# Fitting a nanobody to a polyketide cyclase/dehydrase

The nanobody covers a mostly hydrophobic surface of its target, a polyketide cyclase/dehydrase. Leucines from strand, loop and helix lie alongside a phenylalanine, a valine and a methionine, with an arginine in an adjoining loop. All structures and effects described here are predictions, and none draws on a binding measurement.

Target sequence: MKEIYTEIEINAPAGAVWSMLTDFDRFPQWNPFMKRFSGNLQEGAKLEIFINPPNSRGMTIKPEILEYEPGKKLRWLGVLGVRRLFDGEHSWTTEEINEDKTLFIQKEVFTGLLVPLGSGLLKNTATGFEMMNQALKEETEKEQ

Starting nanobody: EVQLVESGGGLVQAGGSLRLSCVASGINVEDDILAWYRQPPGNERDWVATINKDTLKYADSVKGRFTVSRDNAKNTLYLQMNSLEPEDTATYYCWDLYTNIWGQGTLVTVSS

Residues are numbered sequentially along each chain, not by an antibody scheme. In the starting model, the binder's CDR3 loop lies against target L80, G81 and F86, and its framework covers target G81, V82, L85, L113 and L114. CDR2 meets target L114 and L117, while CDR1 reaches target L117 and R57. Each trial makes one or two swaps in the running best, which at first is this starting design.

## 1. I27D

If you make I27D in this binder, predicted binding stays about the same. In CDR1, I27 only grazes target R57, whereas aspartate rests against it and forms a salt bridge. Binder D96 also gains a salt bridge to that arginine, but binder G26 loses its backbone hydrogen bond to it. These changes may offset one another, and the swap is not kept.

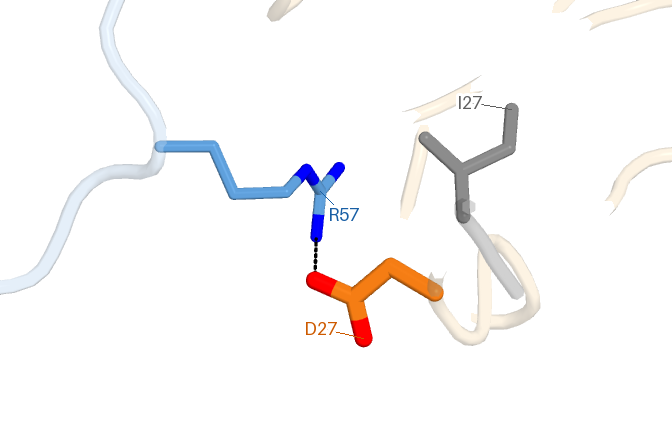
I27D beside target R57, with the old side chain in gray, the new one in orange and the target in blue. The close-ups each come from a single predicted structure, whose polar contacts are dashed; the text goes by what most predictions agree on, which may be fewer bonds.

## 2. T55D and Y98F

Compared with the running best, the binder carrying T55D and Y98F shows a loss of predicted affinity. Beforehand, T55 in CDR2 brushes target L117, and Y98 in CDR3 lightly touches target G58, M59, G120 and L121. The variant cannot be placed reliably on the target. A charge beside leucine or the missing tyrosine hydroxyl could be responsible, and both swaps are dropped.

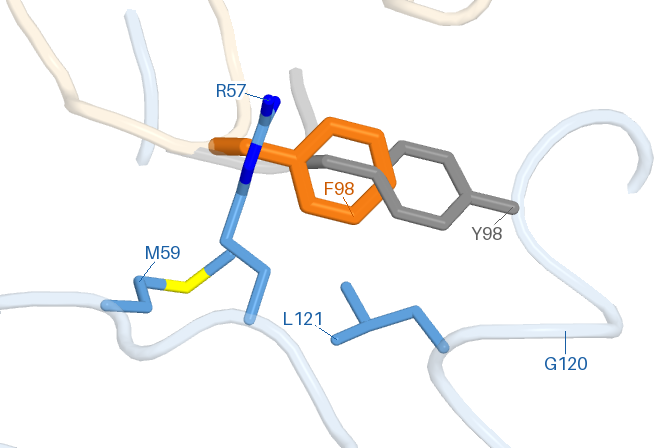
Y98F with target R57, M59, G120 and L121.

## 3. N100Y

The binding prediction for N100Y is a large loss. In CDR3, N100 lies against target L80 and hydrogen bonds to the backbone of target G81. No dependable pose emerges with tyrosine, whose ring may be too large for a place where a short amide approaches the target backbone. N100 stays.

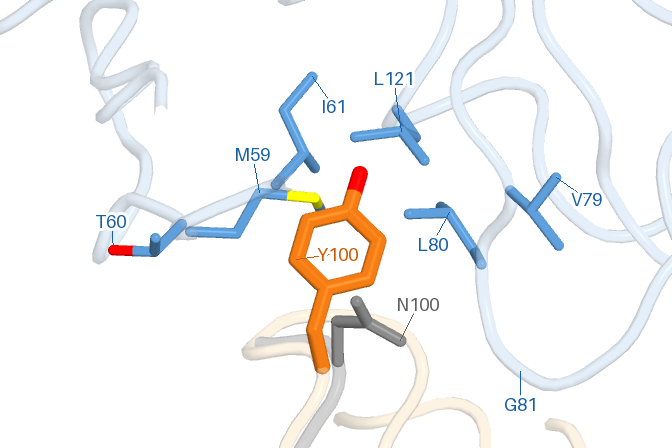
The N100Y variant laid onto the earlier design's pose, with target M59, T60, L80 and G81.

## 4. N52W

In the computational screen, N52W is predicted to weaken binding. N52 in CDR2 makes only glancing contact with target L117, and the tryptophan variant has no well-defined position on the target. A larger nonpolar side chain might seem to suit a neighboring leucine, but the indole may not fit here. The swap is set aside.

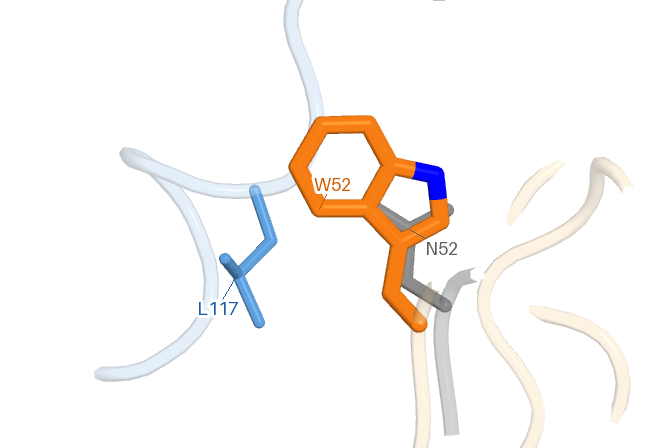
N52W beside target L117.

## 5. W95H

Incorporating W95H is expected to boost affinity greatly. In CDR3, W95 presses against target L80 and G81, which the smaller histidine only skims. Binder Y37 gains contact with target G81, while binder N100 loses its hydrogen bond to that glycine's backbone.

One interpretation is that removing bulk lets the surrounding surfaces settle together, so less contact at one position can mean a better fit overall. This variant becomes the running best.

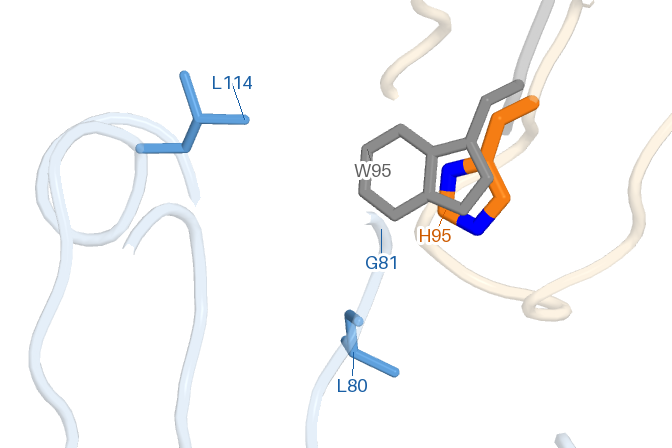
W95H with target L80, G81 and L114.

## 6. Y98F

If you make Y98F alone in this binder, predicted binding goes down. In the running best, Y98 of CDR3 sits against target L121, and phenylalanine does the same. The swap removes only a hydroxyl, which suggests that this group is useful, although the contacts do not show why. Y98 stays.

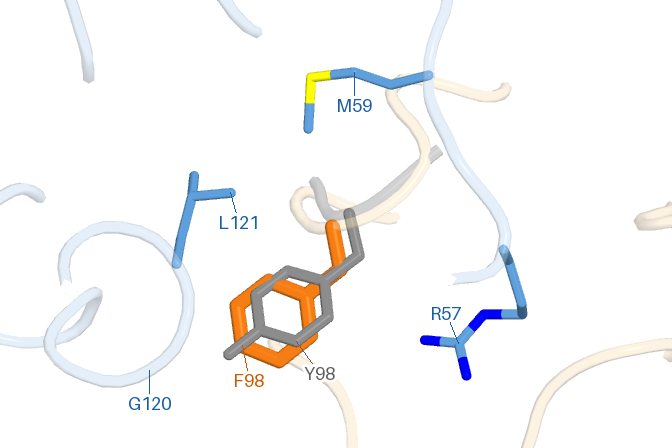
Y98F with target R57, M59, G120 and L121.

## 7. Y98R and N100R

Relative to the running best, the binder carrying Y98R and N100R shows a large loss of computed affinity. Before these CDR3 swaps, Y98 contacts target L121, while N100 lies against target M59 and L80 and hydrogen bonds to the backbone of target T60. Afterward, the complex cannot be modelled with confidence. Two long, positive side chains probably suit this nonpolar patch poorly, especially near target R57, but their effects cannot be separated. Neither is kept.

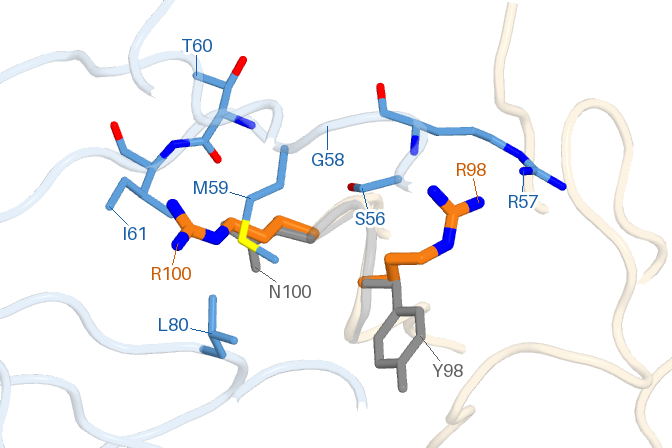
The Y98R and N100R variant laid onto the earlier design's pose, with target R57, M59, T60 and L80.

## 8. I27L and I33Y

For I27L with I33Y, the binding prediction is a large loss. Both positions are in CDR1, where I27 now rests on target R57 and I33 on target L117. The variant yields no trustworthy pose. Leucine changes the branching at one site, and tyrosine adds bulk and polarity at the other, so either could disturb the fit. The running best is unchanged.

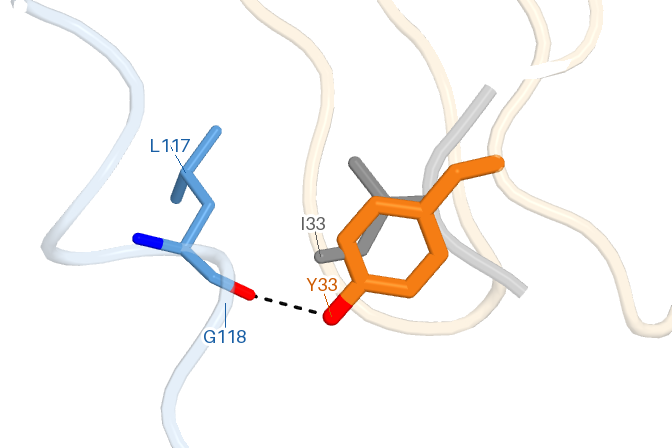
I33Y with target L117 and G118.

## 9. G26E and K57H

The screen predicts that G26E and K57H together weaken binding sharply. In CDR1, glutamate preserves the backbone hydrogen bond from position 26 to target R57. In CDR2, the binder's own K57 lies against target L117, which histidine scarcely reaches. Lysine's long hydrocarbon stem may cover leucine better, though replacing a flexible glycine could also carry a cost. Both swaps are discarded.

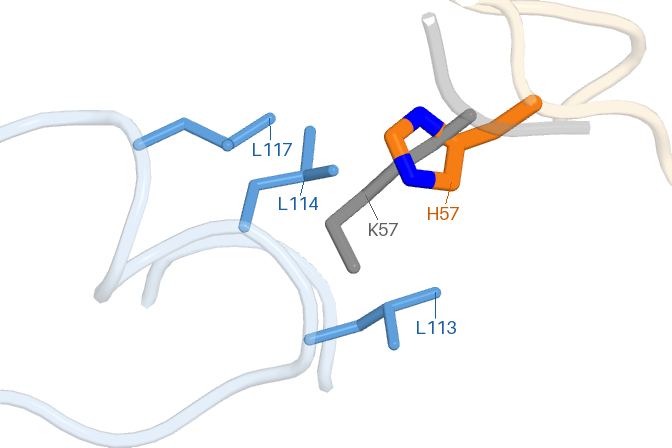
Binder swap K57H with target L113, L114 and L117.

## 10. G26S and T50L

Incorporating G26S and T50L is expected to reduce affinity greatly. In CDR1, serine loses the backbone hydrogen bond that G26 makes to target R57 and finds no consistent contact in its place. In CDR2, position 50 touches target L114 as either threonine or leucine. The lost bond or crowding by the larger leucine could explain the result, and neither swap goes forward.

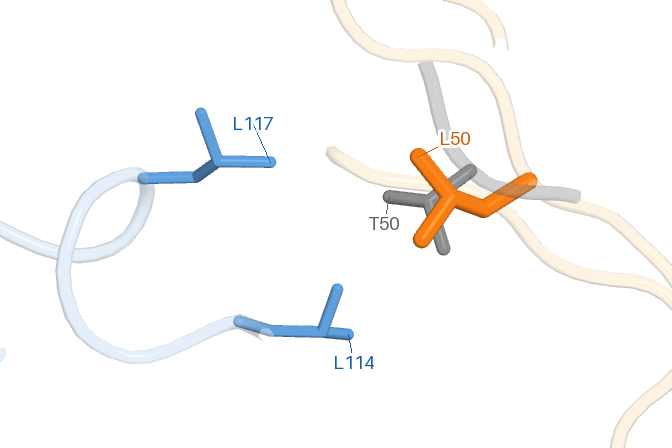
T50L with target L114 and L117.

## 11. I27D and D96N

If you make I27D and D96N together, predicted binding goes up. In CDR1, D27 keeps the contact that isoleucine has with target R57 and adds a salt bridge. In CDR3, D96 has no stable target contact, whereas N96 just reaches the same arginine. Elsewhere, binder N52 loses a hydrogen bond to the backbone of target L117.

I27D alone makes little difference in trial 1, so the gain may come from D96N, from the pairing, or from a setting altered by W95H. Both swaps join the running best.

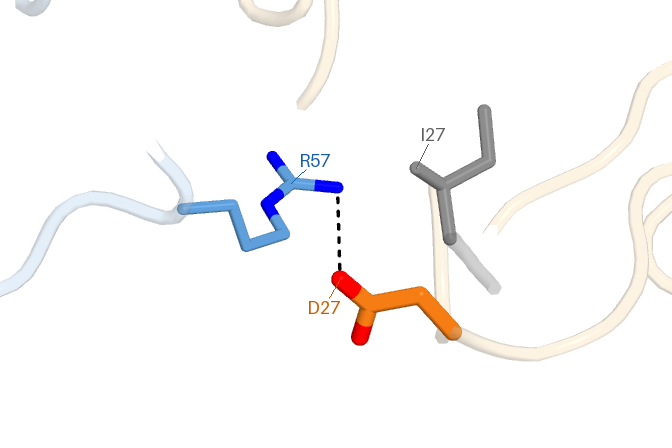
I27D beside target R57.

## 12. D32T and L97Y

Against the running best, the binder carrying D32T and L97Y shows a steep loss of predicted affinity. D32 in CDR1 forms a salt bridge with target R57, and L97 in CDR3 nestles against target L80 and F86. With the swaps, the binder's placement becomes uncertain. Threonine removes a complementary charge and tyrosine brings a larger, more polar group to a hydrophobic contact, so both are plausible causes. Neither is retained.

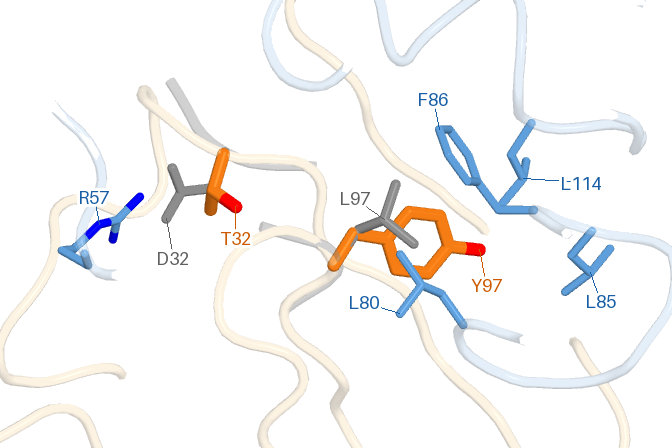
The D32T and L97Y variant laid onto the earlier design's pose, with target R57, L80, L85, F86 and L114.

## 13. N52H

The binding prediction for N52H is a gain. Asparagine and histidine both make only faint contact with target L117 from this CDR2 position, so the contacts leave the improvement unexplained. Taken with trial 4, the result suggests room for a small polar ring but perhaps not a bulky indole, although the backgrounds differ. N52H is carried into the running best.

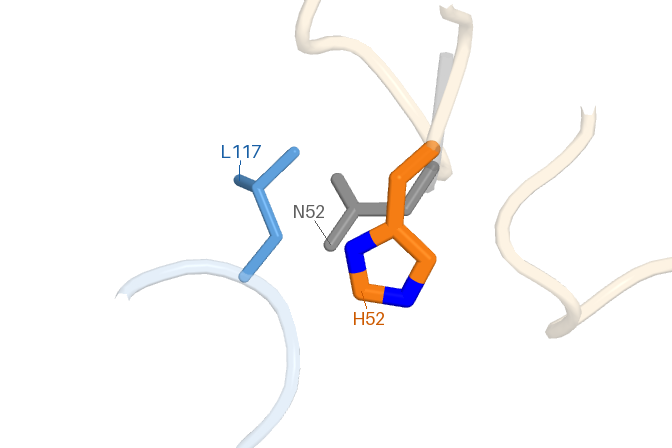
N52H beside target L117.

## 14. N100D

In the screen, N100D is predicted to weaken binding severely. N100 in CDR3 contacts target M59 and L80 and hydrogen bonds to the backbone of target T60, while the aspartate variant finds no reliable pose. Aspartate has nearly the same shape, but its side chain is charged and cannot donate a hydrogen bond. Together with the tyrosine and arginine variants, this points to a preference for a compact, neutral amide. N100 stays.

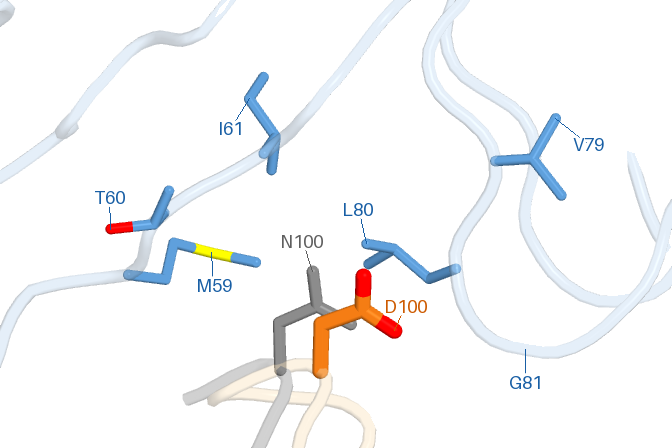
N100D with target M59, T60, L80 and G81.

## 15. D27S

Incorporating D27S is expected to reduce affinity by a wide margin. D27 in CDR1 lies against target R57 and forms a salt bridge with it, whereas serine holds no lasting contact with the target. Serine offers neither aspartate's charge nor isoleucine's nonpolar surface, so the loss may reflect packing as well as electrostatics. D27 stays.

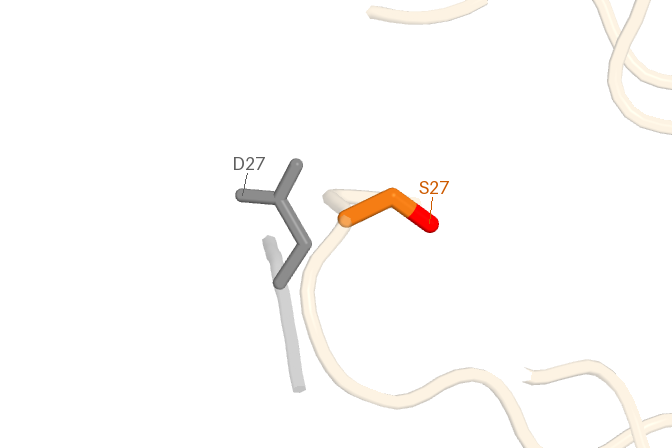
D27S, with the old binder laid onto the new pose.

## The final design and what the target favors

The best design overall comes from trial 13 and carries I27D, N52H, W95H and D96N. It is predicted to bind far better than the starting nanobody, and its interface is modelled with confidence.

Final nanobody: EVQLVESGGGLVQAGGSLRLSCVASGDNVEDDILAWYRQPPGNERDWVATIHKDTLKYADSVKGRFTVSRDNAKNTLYLQMNSLEPEDTATYYCHNLYTNIWGQGTLVTVSS

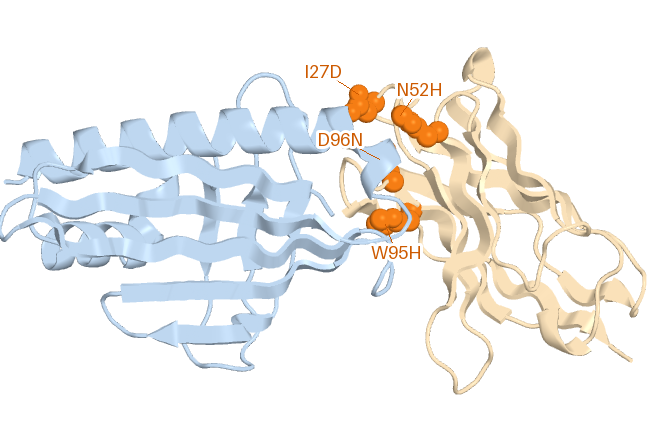
The whole final complex, with the target in pale blue, the binder in pale orange and the side chains that differ from the start as orange spheres.

The predictions favor a binder that meets target R57 with acidic side chains, here D27 and D32 of CDR1, and covers the hydrophobic surface with closely fitted ones. Binder L97 supplies an aliphatic contact to target L80 and F86, and binder Y98, preferred over phenylalanine, meets target L121. The framework aromatics Y37, W47 and W102 together cover target G81, V82, L85 and L113. Binder I33, T55 and K57 gather around target L117, while binder T50 meets target L114. At binder position 100, a small neutral amide is favored for reaching the target backbone.

Extra bulk is no sure route to higher predicted affinity: histidine fares better than tryptophan at binder position 95, and at position 52 histidine helps where tryptophan hurts. The predictions argue against a charge or a large ring at binder position 100, and against serine at 27. They also suggest keeping binder G26, D32, I33, T50, T55, K57 and L97, though that evidence comes only from paired swaps.